Minibinder variants against a bacterial DUF559 domain-containing protein

A tyrosine on a loop of the target lay between two kinds of chemistry, with a binder leucine packed against it and a binder glutamate hydrogen-bonded to it. The target was a bacterial DUF559 domain-containing protein, possibly a single domain of it, and the binder was a 63-residue design that met it with two helices.

Target sequence: MPIQKNLLQSNFHLPYNPKLIERAKELRKNMTPAEKKLWNEYLKNFKFRVFRQRPIDNFIVDFYCPSLKLVIEVDGDSHFTPEGKNYDMERTEMLKGYGLKMMRFTNNDVLKNFAGVCGIIEELIASSNNL

Starting binder sequence: SIKEEIAEELQTMVLYVEAGYRRLARLIRKRGGEDAEEQLRELRRIAMRALRAIYKALVEVNQ

All structures were predicted, and each effect described was a computed assessment of the interface, with nothing measured. Each variant was made from the best design so far, called the template, and compared with it.

E18D+L51Y changed both helices. Binder Glu18, on the first, hydrogen-bonded to target Tyr16 and formed a salt bridge with target Arg54, while binder Leu51, on the second, lay against target Phe12. The pair was expected to hurt, and the variant could not be placed reliably on the target. The shorter aspartate may have fallen short of its partners, or the tyrosine may have crowded Phe12.

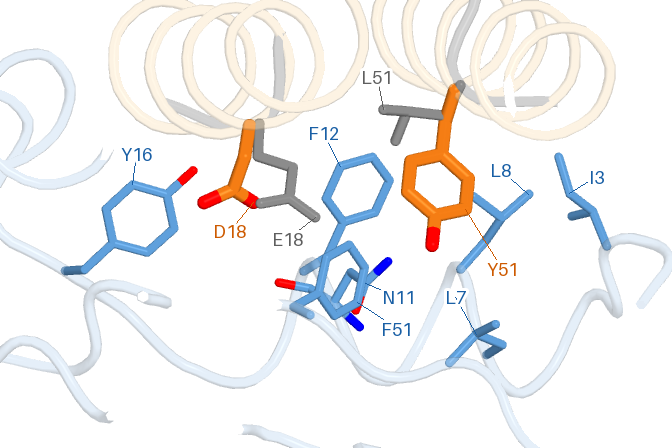
E18D+L51Y overlaid on the template's pose near target Phe12, Tyr16 and Phe51, with old side chains gray, new ones orange and target residues blue. Here and below, any dashes link polar atoms that lie close in one sampled model; only those that persist from model to model count as bonds in the text.

In E9R+L15Y, the swaps replaced binder Glu9, which paired with target Lys25, and binder Leu15, which nestled among target Tyr16, Ile21, Arg54 and Pro55. Together they were expected to hurt. No dependable arrangement emerged, but an arginine facing a lysine could have been repelled, and a tyrosine ring may have been too large for the leucine's pocket.

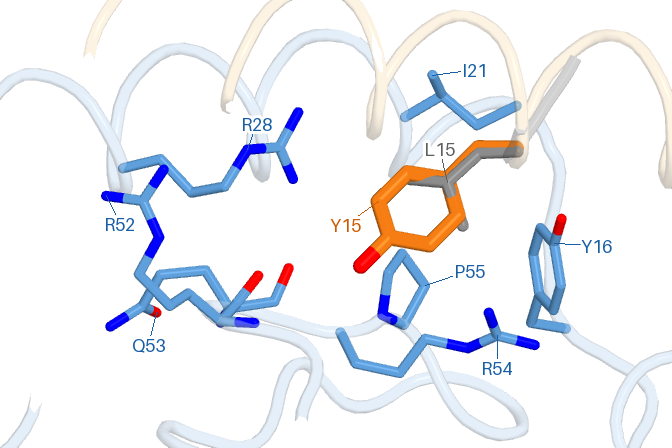
L15Y overlaid on the template's pose among target Tyr16, Ile21, Arg54 and Pro55.

L15M changed only that leucine, which also made a backbone hydrogen bond with target Tyr16. This swap was expected to hurt, and it left the binding position uncertain. Methionine is also hydrophobic, so the pocket probably favored the compact, branched shape of leucine in particular.

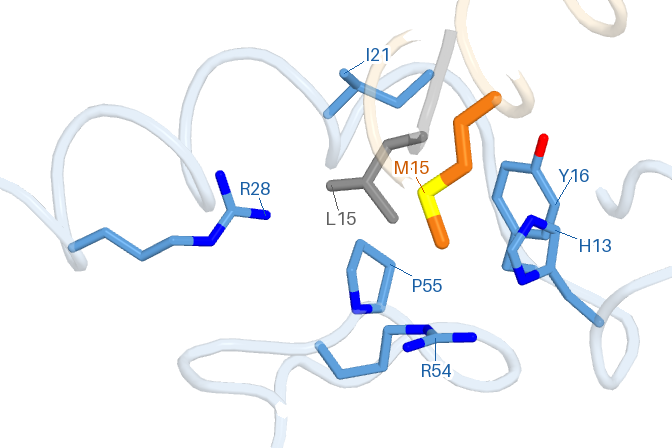
L15M with target Tyr16, Ile21, Arg28, Arg54 and Pro55.

R44L replaced an arginine on the binder's second helix that only grazed target Gln9 and Phe12. Leucine there was expected to hurt, and the modelled complex was unreliable. Such faint contacts did not explain the result.

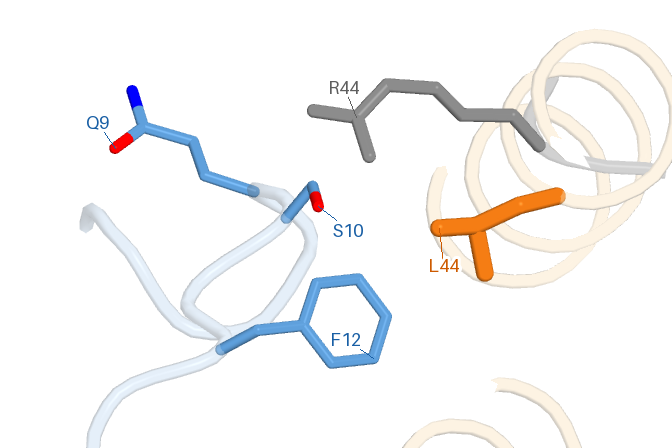
R44L beside target Gln9, Ser10 and Phe12.

E8W+E18D altered two glutamates on the first helix. Binder Glu8 formed salt bridges with target Arg28 and Arg52, and binder Glu18 engaged target Tyr16 and Arg54. The combination was expected to hurt, with no trustworthy placement. Both variants containing Asp18 had now fared poorly, which cast suspicion on the shortened acid, although the bulky tryptophan could also have contributed.

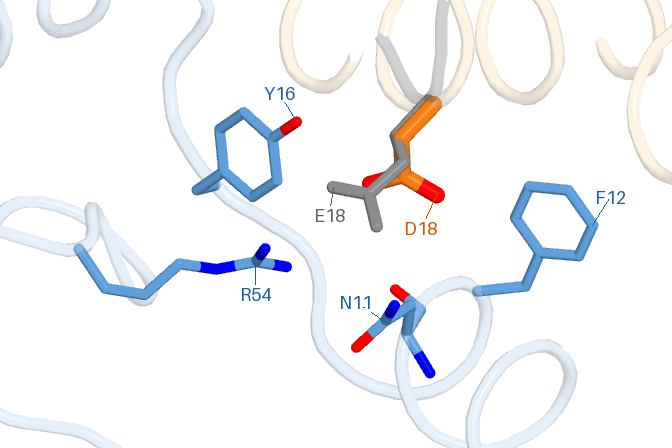
E18D overlaid on the template's pose near target Phe12, Tyr16 and Arg54.

E8N+E18I removed the charge from the same two positions, putting an amide opposite target Arg28 and Arg52 and a hydrocarbon opposite target Tyr16 and Arg54. The expectation was that this would hurt, and the new contacts could not be assigned. Isoleucine cannot make the polar bonds of Glu18, a plausible cause that this variant alone could not establish.

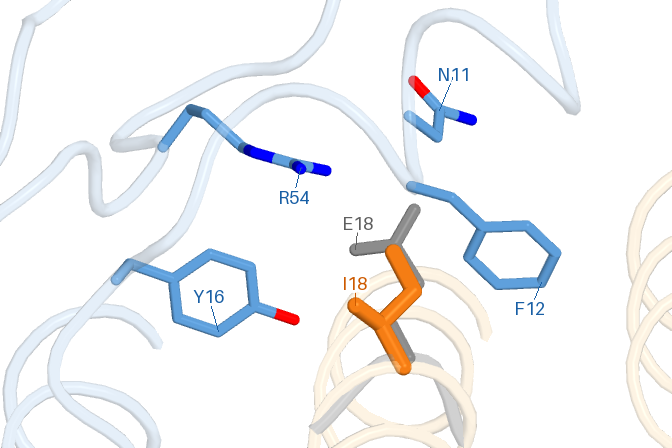
E18I overlaid on the template's pose with target Asn11, Phe12, Tyr16 and Arg54.

On the second helix, L51V+Y55R changed binder Leu51 and Tyr55, which rested on target Phe12 and Phe51 respectively. These swaps were expected to hurt. The binder's position became doubtful, perhaps because a smaller valine and a charged arginine covered the two aromatic rings less well. Either swap could have been responsible.

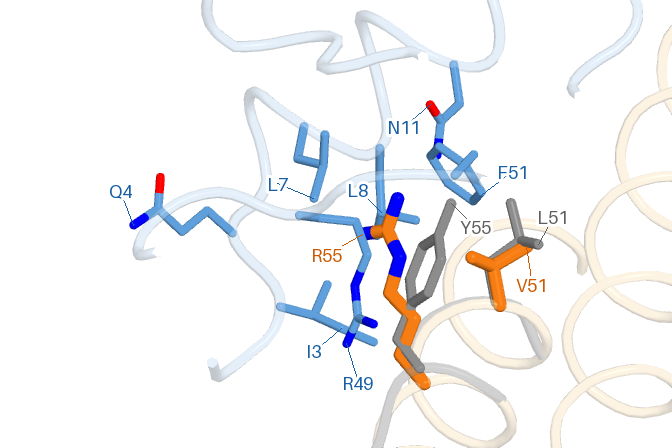
L51V+Y55R overlaid on the template's pose near target Leu7, Leu8, Arg49 and Phe51.

E18W+N62S replaced binder Glu18, the partner of target Tyr16 and Arg54, along with binder Asn62, which brushed target Lys44. This variant was expected to hurt and gave no convincing complex. Since Asn62 made so little contact, exchanging the acid for a large, uncharged ring seemed the likelier cause.

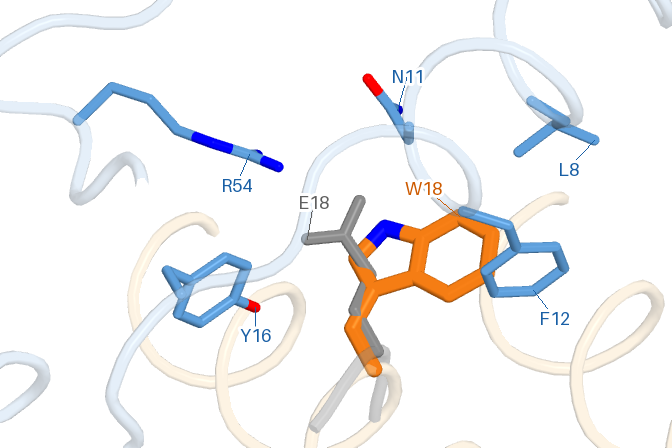
E18W overlaid on the template's pose beside target Phe12, Tyr16 and Arg54.

R52K+V59D changed binder Arg52 and Val59, two second-helix residues without any consistent contact with the target. The pair was expected to help, and it became the template. The new Asp59 formed a salt bridge with target Arg49, while binder Lys52 still had no regular partner. The added charge pair was a reasonable explanation, though neither swap was tried alone.

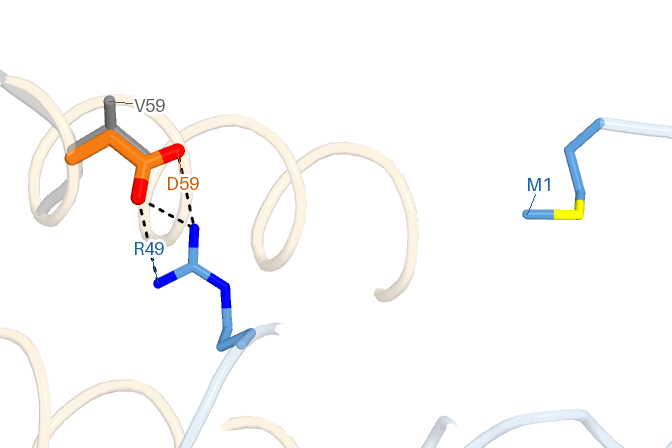
V59D with target Met1 and Arg49.

R22K exchanged one positive side chain for another on the first helix. In the new template, binder Arg22 lay against target Pro15 and Tyr16. Lysine was expected to hurt. It shifted to target Phe12, packing against that residue and hydrogen-bonding to its backbone. The broad, flat end of arginine probably fitted the loop around Pro15 in a way that these new contacts did not replace.

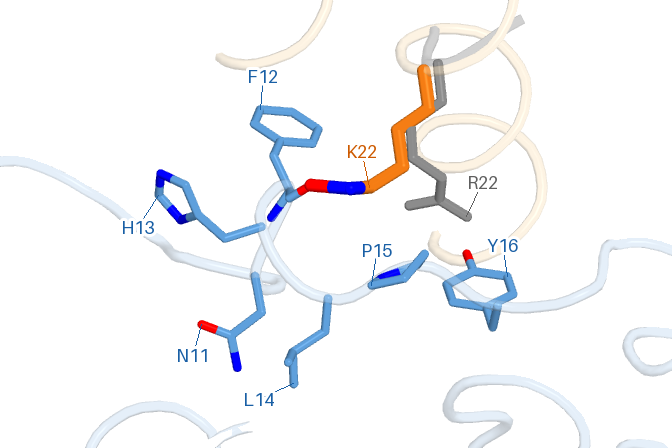
R22K beside the target stretch from Asn11 to Tyr16.

Y16K replaced the binder's own Tyr16, a first-helix residue that leaned on target Ile21 and hydrogen-bonded to target Glu22. The swap was expected to hurt, and no placement was reliable. Lysine could in principle pair with Glu22, so the result suggested that the ring's cover of Ile21 mattered more than an opposite charge.

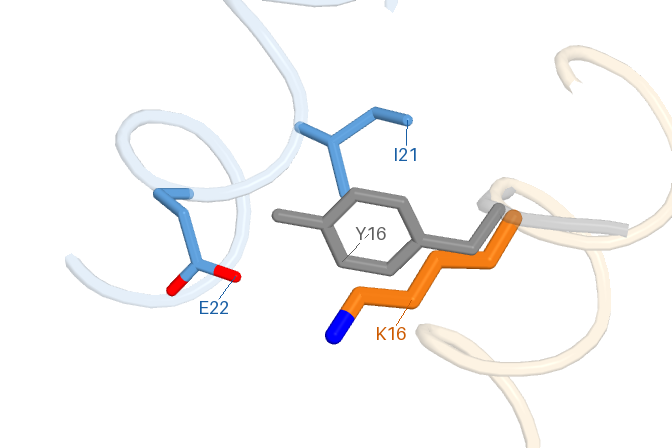
Y16K with target Ile21 and Glu22.

V14E+R22E put two acids into the first helix. Binder Val14 had only marginal contact with target Tyr16, Phe51 and Arg54, while binder Arg22 rested on target Pro15 and Tyr16. This combination was expected to hurt badly, leaving the geometry of the complex unresolved. Losing the arginine's packing would fit the R22K result, and a charge at position 14 may also have been costly beside aromatic rings.

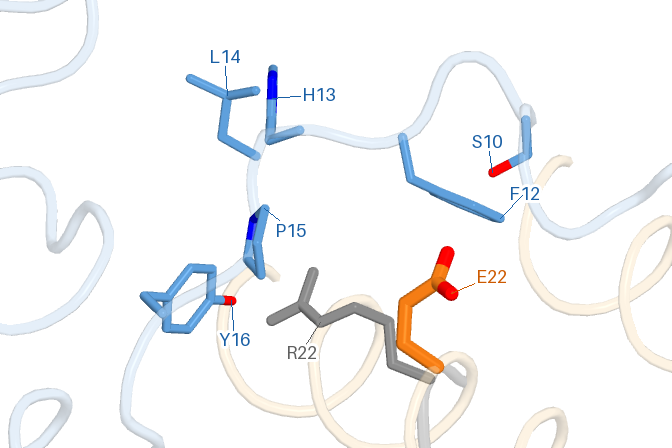
R22E overlaid on the template's pose near target His13, Leu14, Pro15 and Tyr16.

E18M changed binder Glu18 alone. In this template it touched target Phe12 and His13, hydrogen-bonded to target His13 and Tyr16, and paired with target Arg54. Methionine was expected to hurt severely, and the binder had no credible position. A side chain of similar length was not enough, which pointed to the carboxylate itself. That reading also fitted the isoleucine and tryptophan variants, while those with aspartate hinted that reach mattered too.

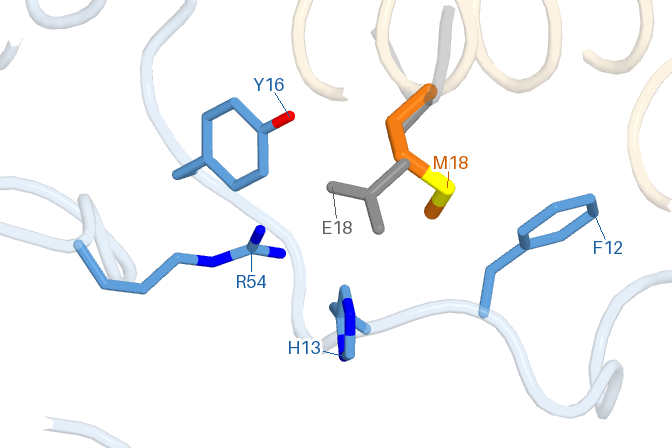
E18M overlaid on the template's pose among target Phe12, His13, Tyr16 and Arg54.

E8N, as a single swap, replaced the binder glutamate that lay along target Arg28 and formed salt bridges with target Arg28 and Arg52. It was expected to help greatly and was carried into the template. Asn8 kept the packing, hydrogen-bonded to Arg28 and added a hydrogen bond to the backbone of target Lys25, while binder Gln11 gained contact with target Phe51. A short amide apparently fitted this target helix well enough to outweigh two lost salt bridges. The poor showing of E8N+E18I therefore probably came from the isoleucine, although the templates differed.

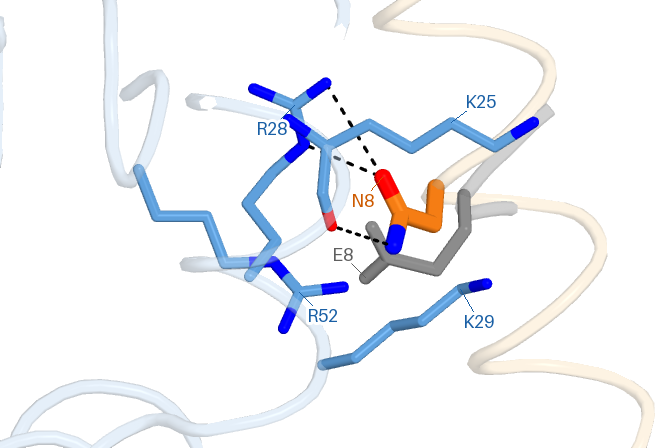
E8N with target Lys25, Arg28, Lys29 and Arg52.

Q11E+M48I involved both helices. Binder Gln11 touched target Arg28 and Phe51 and hydrogen-bonded to the backbone of target Arg52, and binder Met48 sat against target Phe12. The two swaps were expected to help, and both were kept. Glu11 packed against both target arginines and formed salt bridges with them, whereas Ile48 made no lasting contact and binder Ala47 lost its contact with Phe12. The new acid may have restored the charge pairing given up at position 8, but its effect was not separated from that of M48I.

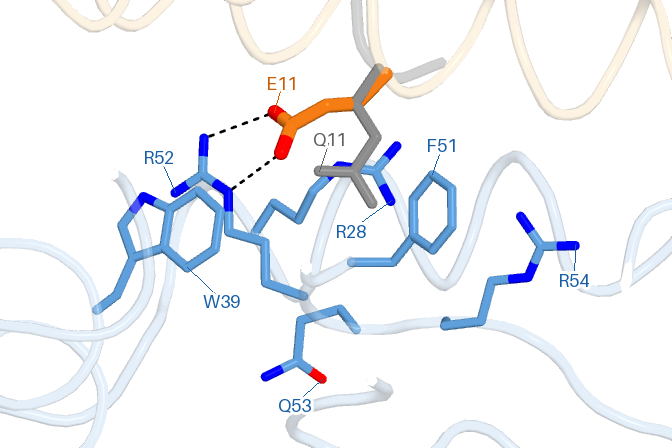
Q11E among target Arg28, Trp39, Phe51, Arg52 and Arg54.

E9Q neutralized binder Glu9, the first-helix salt-bridge partner of target Lys25. It was expected to make little difference, so the template kept its glutamate. Gln9 hydrogen-bonded to the same lysine, and binder Ala47 regained contact with target Phe12. A neutral polar partner appeared to serve Lys25 about as well as a charged one.

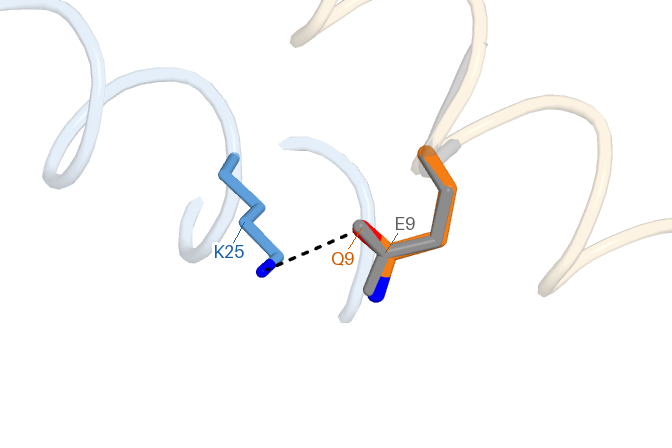
E9Q beside target Lys25.

The best design overall carried E8N+Q11E+M48I+R52K+V59D. Together these swaps were expected to help greatly relative to the start, and the interface was predicted with confidence.

Final binder sequence: SIKEEIANELETMVLYVEAGYRRLARLIRKRGGEDAEEQLRELRRIAIRALKAIYKALDEVNQ

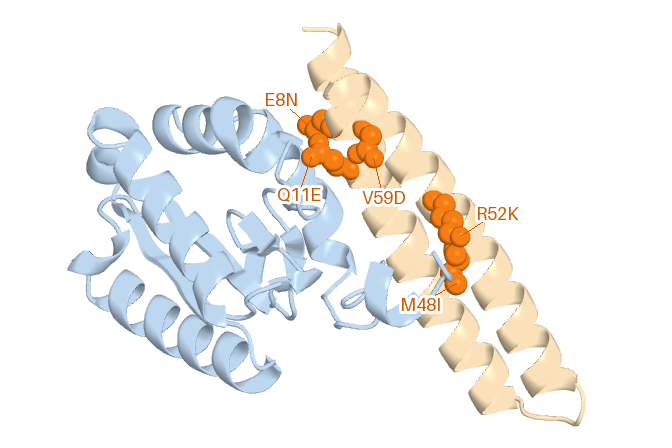
The whole final complex, with the target pale blue, the binder pale orange and side chains that differ from the start as orange spheres.

The predictions favored a binder whose first helix carried most of the interface. Around target Tyr16 and Arg54, they preferred a branched leucine at binder position 15 and a full-length glutamate at 18. Nearby, they favored a tyrosine at binder position 16 against target Ile21 and Glu22, and an arginine at 22 against target Pro15. For the basic patch of target Lys25, Arg28 and Arg52, the placement of charge seemed to matter: the best arrangement had a short neutral amide at binder position 8, an acid at 11, and either glutamate or glutamine at 9.

On the second helix, the favored design kept binder Leu51 and Tyr55 over target Phe12 and Phe51 and offered Asp59 to target Arg49, though this evidence came only from paired swaps. The predictions argued against removing the carboxylate of binder Glu18, against even the conservative swaps L15M and R22K, and against lysine at binder position 16 or leucine at 44. They also strongly disfavored placing acids at binder positions 14 and 22 together, despite the many positive charges at this site.